# Designing a minibinder for a Campylobacter oxidoreductase

Our target was an NAD(P)H-dependent oxidoreductase from Campylobacter.

Target sequence: MHNLSEIYKEGKIDVSKEMALLKNADKIIFQFPLFWFSTPALLKEWQDRVLTAILYGENKELLKDKKFQIVTTLGGAKESYDGHHGATLEELLKPICYTFEYLGCKSLKPFAIFSADANKLDLKAYQDAISQNSGCS

Starting binder: MSLKIPTIDVSKLSKEEVEEFFREAKEYFEKLEKRRKEDPLAFEYAINLLAAAALVLALAEKKENIKVILPAPNPSGGFKLPFKN

The two are predicted to dock like this:
Amino acid sequence: MHNLSEIYKEGKIDVSKEMALLKNADKIIFQFPLFWFSTPALLKEWQDRVLTAILYGENKELLKDKKFQIVTTLGGAKESYDGHHGATLEELLKPICYTFEYLGCKSLKPFAIFSADANKLDLKAYQDAISQNSGCS
Amino acid sequence: MSLKIPTIDVSKLSKEEVEEFFREAKEYFEKLEKRRKEDPLAFEYAINLLAAAALVLALAEKKENIKVILPAPNPSGGFKLPFKN
């Protein structure tokens, strides 16, 4: 777990430190509450600073072939994100996934937790869903 | 009482340690429910922290070096009661 708010209490991202973290990763998970159909502001700042430095730096292939997955929690109803109101959750998350795909990551299927289900958290159910035993398309 | 998300290598946690973390995250969520109208974003982050504890357990069986990046704000020193600053 790499908690940006605990590490960067003043919001100043240390790009060299974050790139060193990523170098040793096989898989990167963005875990965040979905705010206004996107990431919280600090995670966007991380993307702007860190990913730009990778693209224009000496380690352009730092993320190549690494796995990327979104794990998000949502305050809205599941029905709001099934497409009948104009967008699916997959469509809303695509720009974030594409950012990492653009840098060479292999995106895995996002996992979403709705607030109505949060109080009923069963650790085994989370394990099964994240392992994609129940989520193969 | 403050709940802090550790910067940890999830491959080195015992199942008991993760279950204790999940229990603490649930207690934290319950405390933030009382402040929901005052700080709705903190409440939404508390739900996400509860999910983070569950994610750590789910990843403990993986052999990959997995980095979970989360923007979970935790006020310095945890919650501040009105009479403590």
């Amino acid at each position: 777990m790499h908690n940006l708010s605990e590490i960067y209490k003043e919001g100043k991202i240390d790009v060299s430190k974050e790139m060193a973290l990523l170098k040793n990763a096989d898989k990167i998970i963005f875990q965040f509450p979905l705010f206004w159909f996107s990431t919280p502001a600090l995670l966007k700042e991380w993307q702007d600073r860190v990913l730009t430095a990778i693209l224009y730096g000496e380690n352009k292939e730092l993320l190549k072939d690494k796995k990327f997955q979104i794990v998000t929690t949502l305050g809205g109803a599941k029905e709001s994100y099934d497409g009948h109101h104009g967008a699916t959750l997959e469509e809303l998350l695509k720009p974030i996934c594409y950012t990492f795909e653009y840098l060479g990551c292999k995106s895995l299927k996002p996992f979403a937790i709705f607030s109505a289900d949060a109080n009923k958290l069963d650790l085994k159910a989370y394990q099964d869903a994240i392992s994609q035993n129940s989520g193969c398309s | 009482m403050s709940l802090k998300i550790p910067t940890i290598d999830v491959s080195k946690l015992s199942k008991e340690e993760v279950e204790e973390f999940f229990r603490e995250a649930k207690e934290y969520f319950e405390k933030l429910e009382k402040r929901r109208k005052e700080d709705p974003l903190a409440f939404e982050y508390a739900i996400n922290l509860l999910a983070a504890a569950a994610l750590v357990l789910a990843l403990a069986e993986k052999k990959e070096n997995i980095k979970v990046i989360l923007p979970a704000p935790n006020p310095s020193g945890g919650f501040k009661l009105p009479f403590k600053n």

Every structure here was modelled, and every verdict on binding was a prediction from those models, not a measurement.

## The second helix near target Thr73

Round 1 made two mutations in the binder's second helix, Ile47→Phe and Ala51→Ser. The predicted effect was strongly positive. Isoleucine had rested against target Thr73 and Ser115; the larger ring kept Thr73 and reached Ile113, Ala116, Asp117, Ala118 and Leu121. Where alanine had only grazed the surface, serine hydrogen-bonded to target Gln31 and Tyr126. The binder also shifted, bringing its Ile5 against target Leu42, Leu43 and Trp46. Fuller packing and polar pairing may both have helped, and both mutations were carried forward.

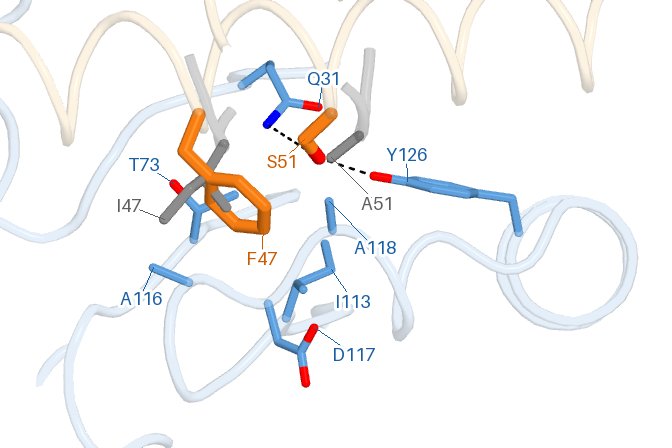
Ile47→Phe and Ala51→Ser, with old side chains in gray, new ones in orange, and target residues including Gln31, Ile113 and Tyr126 in blue. The close-ups each come from a single predicted structure, whose polar contacts are dashed; the text counts only contacts that most of the models share.

Round 2 paired Phe47→Ile with Lys62→Arg, in the loop after that helix. Against the best design so far, the predicted effect was strongly negative. The ring's broad contact shrank to target Ser115 alone and the binder moved, while either residue at 62 merely brushed the target. That pointed to the lost ring as the likelier cause.

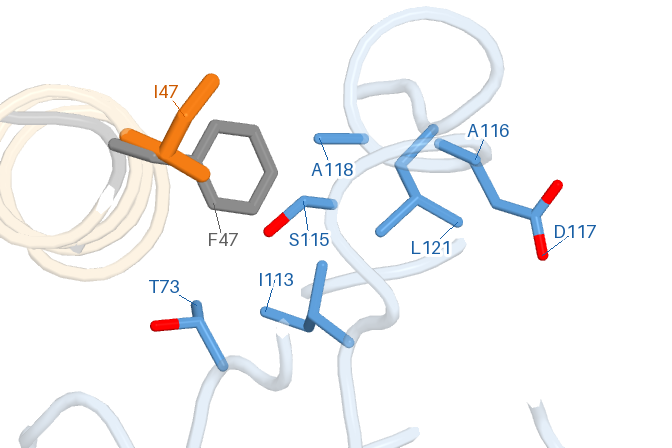
Phe47→Ile among target Thr73, Ile113, Ser115 and Leu121.

In round 3, Asn48→Ile and Lys62→Asn had a sharply negative predicted effect. Binder Asn48 had hydrogen-bonded to target Gln31, Thr73 and the backbone of Gln31 and Phe32, which a hydrocarbon side chain cannot do. That loss was a plausible cause, but the mutant could not be placed reliably, leaving no new contacts to inspect.

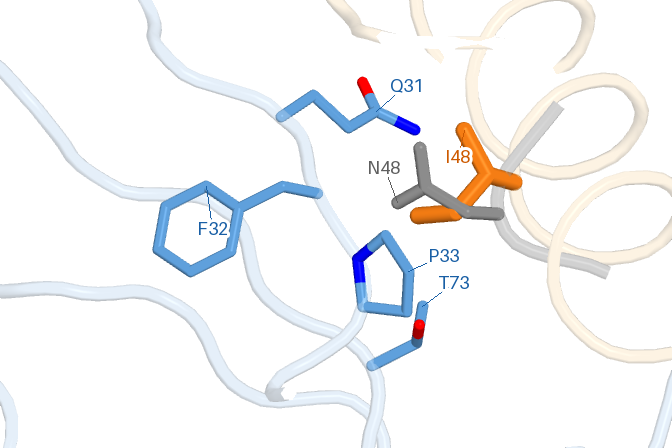
Asn48→Ile with target Gln31, Phe32, Pro33 and Thr73.

## Along the helix, from target Phe35 to Ile130

Round 4 brought Leu41→Ile and Leu55→Phe, and the predicted effect was negative. Binder residue 41 still lay against target Phe35. The ring at 55 kept target Ile29, Tyr126 and Ile130 and added Val71, so the contacts did not explain the decline.

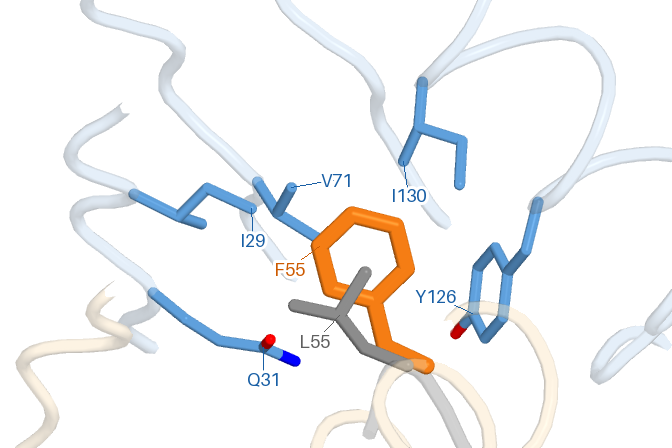
Leu55→Phe beside target Ile29, Val71, Tyr126 and Ile130.

Round 5 combined Leu41→Tyr, Phe47→Asn and Leu59→Phe in the helix with Lys67→Asn in the second strand. Here the predicted effect was heavily negative. The new rings kept their predecessors' partners, but the small, polar Asn47 touched only target Ala116. Binder Asn67 preserved the backbone pairing while losing lysine's contacts with target Leu21, Asn24 and Ala25. Either loss could have mattered, and the binder also shifted.

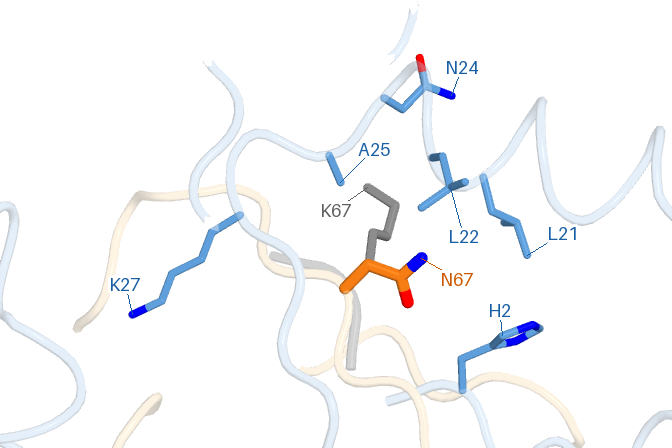
Lys67→Asn near target Leu21, Asn24, Ala25 and Lys27.

Round 6 made a single helix mutation, Ala54→Arg, with a positive predicted effect. Like alanine, arginine leaned on target Tyr126, but it also hydrogen-bonded to the backbone of target Ala118. Its long reach and polar tip probably helped, though the packing of binder Phe47 rearranged too. Arg54 joined the best design so far.

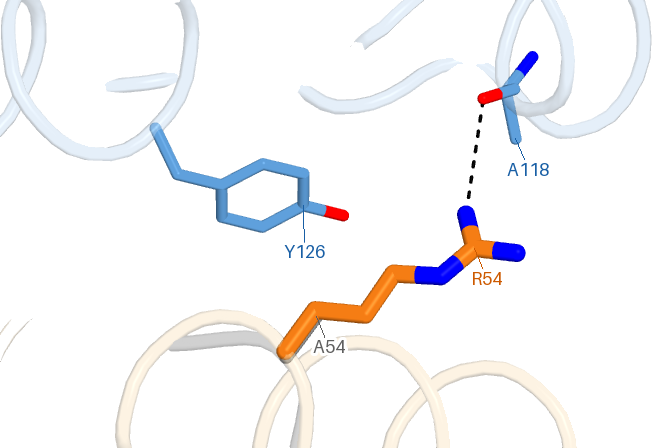
Ala54→Arg with target Ala118 and Tyr126.

Round 7 tried Glu44→Asn, Phe47→His and Arg54→Val in the helix, plus Ile69→Trp in the second strand. The predicted effect was strongly negative. Binder positions 44 and 47 kept their partners, but valine gave up arginine's hydrogen bond. Tryptophan spread beyond target Phe30 and Trp46 to Glu18, Leu22 and others, while binder Ile5 left its hydrophobic patch. A wider footprint at one position did not ensure a better design.

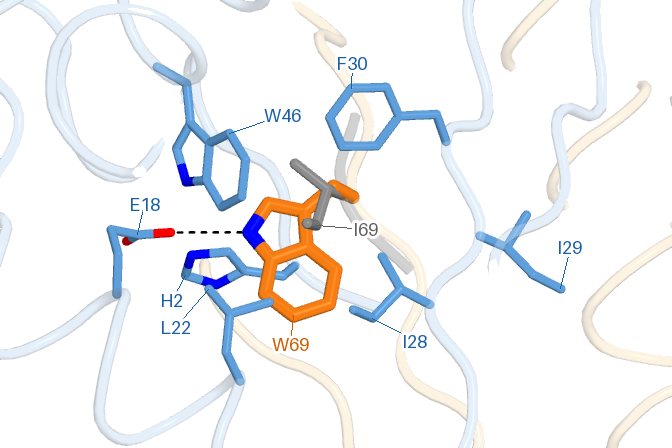
Ile69→Trp among target Glu18, Leu22, Phe30 and Trp46.

## The two strands and the neighbouring helix

For round 8, the mutations were Ile5→Tyr in the first strand, Ser51→Gln and Ala58→Gly in the helix, and Pro71→Gln in the second strand. Their predicted effect was sharply negative. The binder moved, and its Tyr5 lay away from target Leu42, Leu43 and Trp46. Glycine, which tends to loosen helices, lost most of alanine's contact. Binder Gln51 met target Thr73 and Ile113, and Gln71 traded target Phe32 for Pro40 and Leu42. No single cause could be isolated.

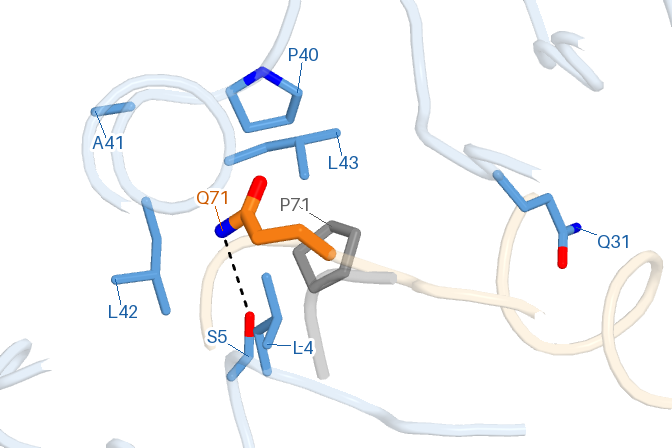
Pro71→Gln near target Gln31, Pro40 and Leu42.

Round 9 introduced Ser2→Lys and Leu3→Arg near the amino terminus, with Ala58→Arg and Ile69→Leu. The predicted effect was strongly negative. Binder Arg3 gained a salt bridge to target Glu45, and Leu69 kept isoleucine's contacts. But alanine at 58 had nestled against target Leu123, Tyr126 and Gln127, and arginine scarcely engaged that helix, perhaps for lack of room.

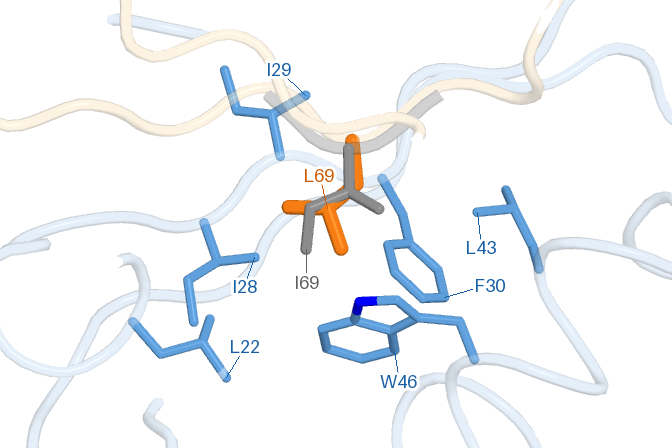
Ile69→Leu beside target Ile29, Phe30 and Trp46.

Leu3→Ile, Asn48→Val, Lys62→Asn and Ile66→His made up round 10, whose predicted effect was heavily negative. Valine stayed against target Gln31, Phe32 and Pro33 but lacked asparagine's side-chain hydrogen bonds. Binder His66, in the second strand, lost target Ile29, while positions 3 and 62 remained marginal. As in round 3, the missing amide was a reasonable suspect.

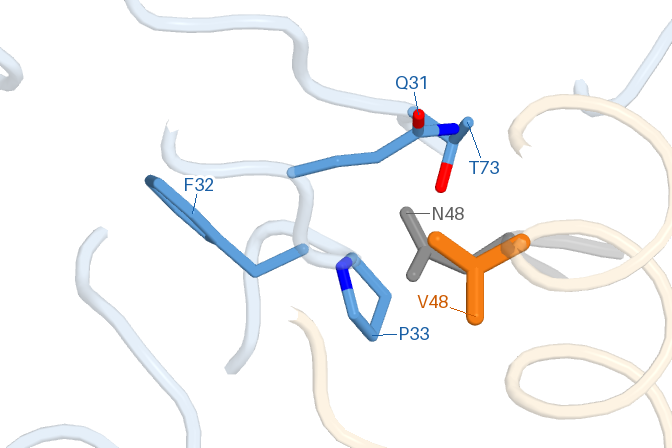
Asn48→Val with target Gln31, Phe32, Pro33 and Thr73.

Round 11 joined Leu41→Ala, Arg54→Pro and Ala58→Lys in the helix to Val68→Ser in the second strand, for a strongly negative predicted effect. The old residues had touched target Phe35, Tyr126 and Ile29, among others, but the mutant yielded no trustworthy complex. Proline may have disrupted the helix, and alanine and serine offered less hydrophobic surface.

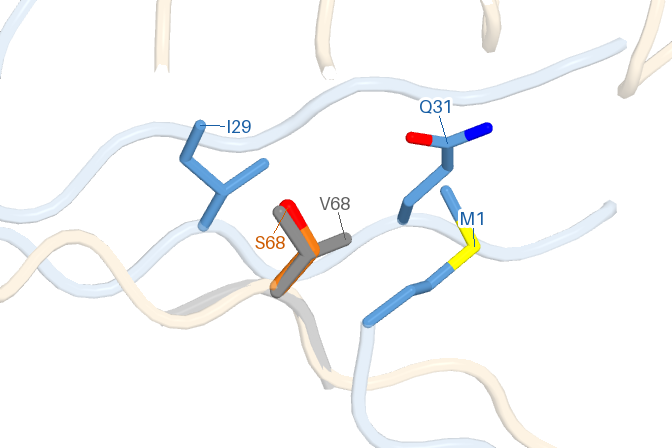
Val68→Ser with target Met1, Ile29 and Gln31.

In round 12 came Leu3→Ser, Ile5→Ser, Ala58→Asn and the loop mutation Asn65→Glu. The predicted effect was negative. Binder Ser5 exchanged the hydrophobic patch for target Lys17 and Glu18, Ser3 had no lasting partner, and Asn58 made only glancing contact. Binder Glu65 retained the backbone bonds to target Asp26 and Lys27, so lost packing seemed the likelier explanation.

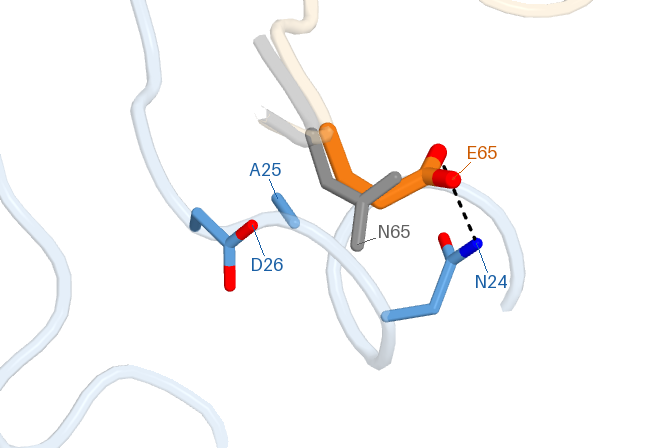
Asn65→Glu beside target Asn24, Ala25 and Asp26.

Round 13 tested Ile66→Tyr alone, and the predicted effect was essentially neutral. Tyrosine kept target Lys27 but let go of Ile29, suggesting some tolerance at this strand position. The best design so far kept isoleucine.

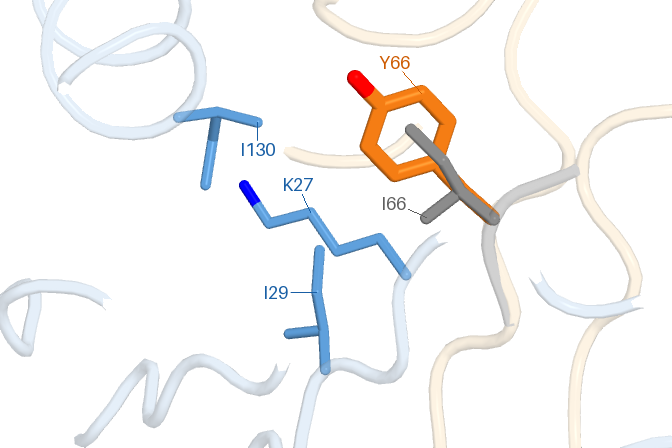
Ile66→Tyr near target Lys27, Ile29 and Ile130.

Further along that strand, round 14 made Leu70→His. Its predicted effect was strongly negative. Leucine had simply rested on target Gln31. Histidine hydrogen-bonded there, touched target Met1 and Asn3, and paired its backbone with His2 and Leu4. However, the binder shifted and its Ile5 lost the hydrophobic patch. The new bonds apparently came with a less favorable overall fit.

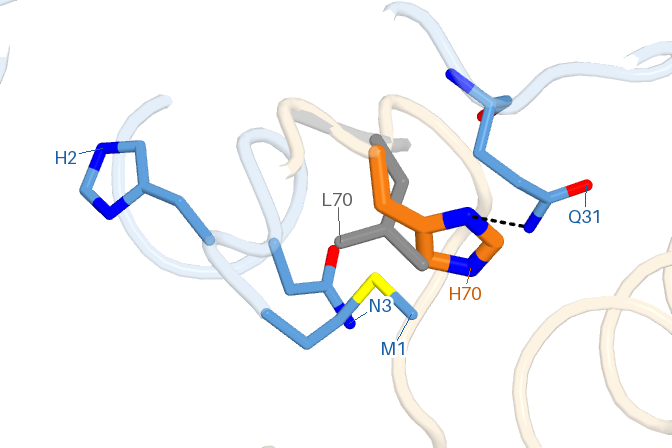
Leu70→His with target Met1, His2, Asn3 and Gln31.

Round 15 coupled Ile5→Trp with the helix mutation Tyr45→Trp, and the predicted effect came out negative. Either ring at 45 met target Pro33, Phe35 and Pro40. Binder Trp5, however, found no stable partner, so it may have been too bulky for isoleucine's site.

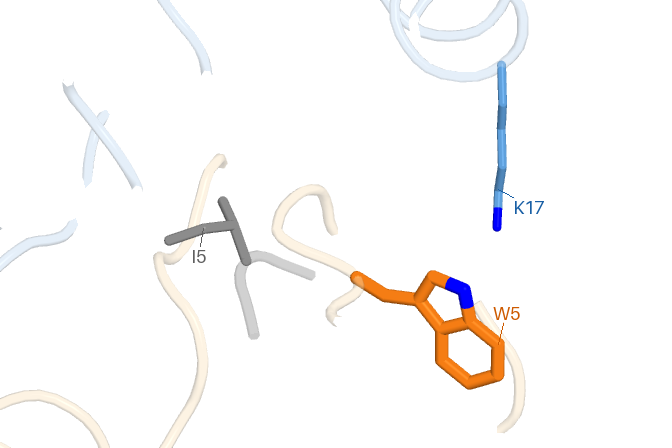
Ile5→Trp near target Lys17, with the old binder overlaid on the new pose.

## The helix face and the interface rim

Round 16 carried Leu55→Trp and Ala58→His, with a negative predicted effect. Tryptophan kept target Tyr126 but swapped Ile29 and Ile130 for Ile113 and Leu123, while histidine lost alanine's contacts. Binder Asn48 also lost a hydrogen bond to target Gln31, as though the added bulk had disturbed the helix's seating.

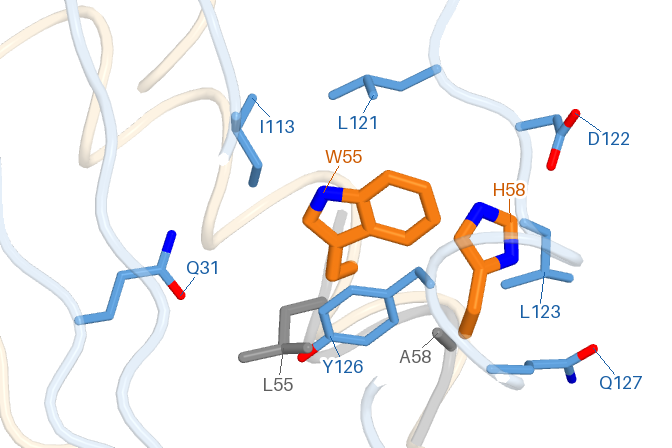
Leu55→Trp and Ala58→His near target Ile113, Leu123, Tyr126 and Gln127.

Round 17 combined Ile5→Ser, Glu44→Tyr, Ser51→Val and Val68→Ile. The predicted effect was sharply negative. Tyrosine extended from target Phe35 to Gly75 and Ala116, and binder Ile68 stayed on target Ile29. But binder Ser5 again left the hydrophobic patch, and Val51, though touching target Thr73 and Ile113, had no hydroxyl to offer. Those losses may have outweighed the added packing.

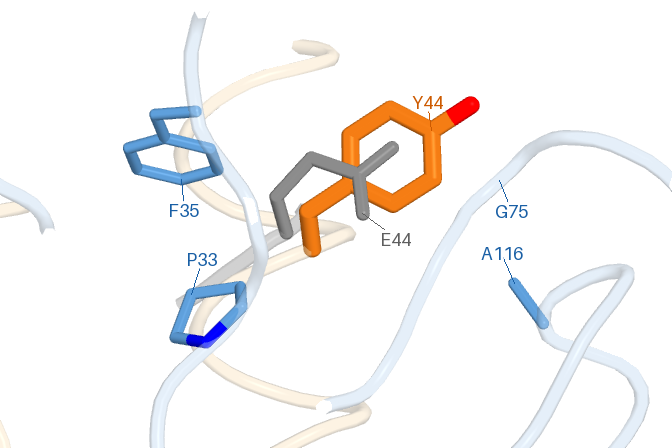
Glu44→Tyr among target Pro33, Phe35, Gly75 and Ala116.

Round 18 combined Pro6→Val in the first strand, Leu57→Met in the helix, and Leu70→Met and Ala72→Thr in the second strand. The predicted effect was positive. Local contacts did not explain it: binder positions 6 and 72 still lacked steady partners, 57 still grazed target Leu123, and 70 still lay on target Gln31. Elsewhere, binder Phe29 reached target Ala118, and binder Arg36 and Phe43 engaged target Ser115. The hydrogen bond from binder Arg54 moved from target Ala118 to the Leu121 backbone. All four mutations were carried forward, with none earning individual credit.

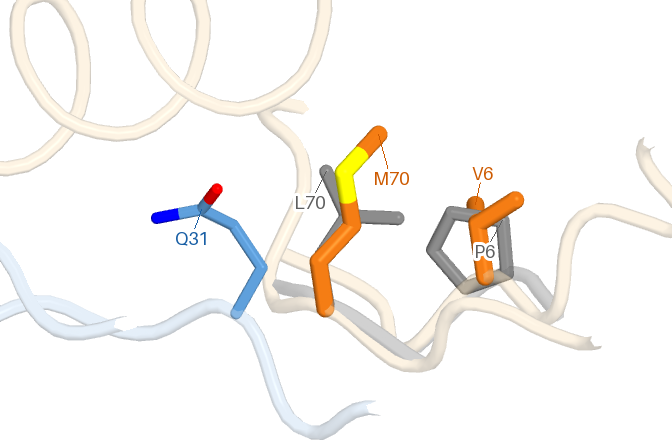
Leu70→Met and Pro6→Val, shown with target Gln31.

Round 19 tried Glu44→Lys and Lys62→Met, for a roughly neutral predicted effect. Binder position 44 still touched target Phe35, and 62 still touched target Ile130. Those contacts probably relied more on the carbon chains than on charge. Neither mutation was kept.

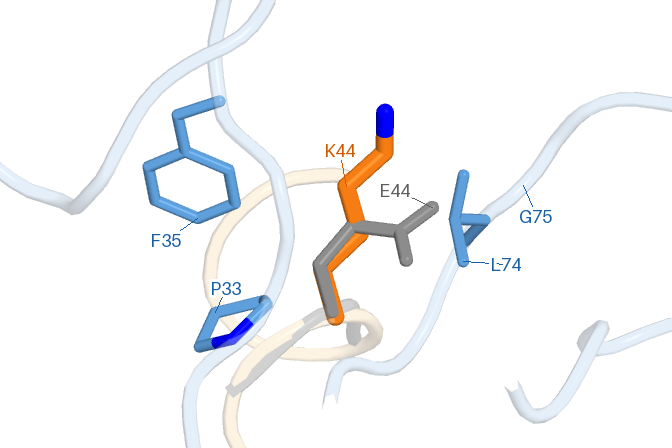
Glu44→Lys near target Pro33, Phe35, Leu74 and Gly75.

## The whole interface

The best design overall came from round 18 and was predicted to be far better than the start. It carried Pro6→Val, Ile47→Phe, Ala51→Ser, Ala54→Arg, Leu57→Met, Leu70→Met and Ala72→Thr.

Final binder: MSLKIVTIDVSKLSKEEVEEFFREAKEYFEKLEKRRKEDPLAFEYAFNLLSAARLVMALAEKKENIKVIMPTPNPSGGFKLPFKN

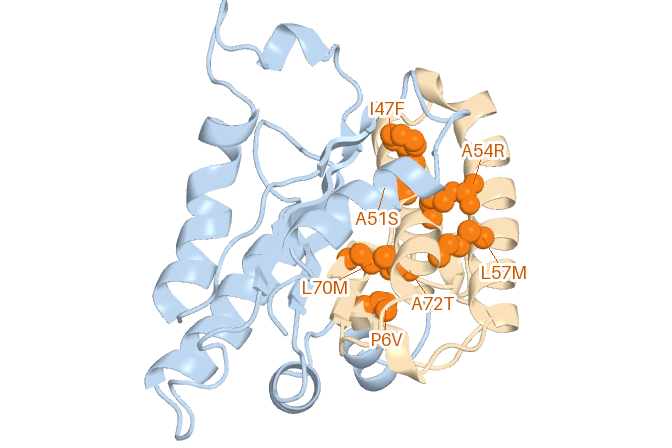
The final complex, with the target in pale blue, the binder in pale orange, and side chains changed from the start as orange spheres.

So what did this target want? On the binder's second helix, the predictions favored phenylalanine at 47, spread between target Thr73, Ile113 and Leu121, with asparagine at 48 and serine at 51 hydrogen-bonding around target Gln31. They favored arginine at 54 to reach the target backbone, leucine at 55, and a small alanine at 58.

On the binder's strands, they favored isoleucine at 5 against target Leu42, Leu43 and Trp46, a flexible nonpolar side chain at 70, and backbone pairing from residues 65, 67 and 69 along target Asp26 to Gln31. Binder positions 44, 62 and 66 tolerated some change.

The predictions disfavored histidine at 70, along with designs that removed the binder's Phe47 or Asn48, enlarged 55 or 58, or pulled Ile5 from its patch. Apart from the histidine, those warnings came from mutations made in combination, so each remained an inference.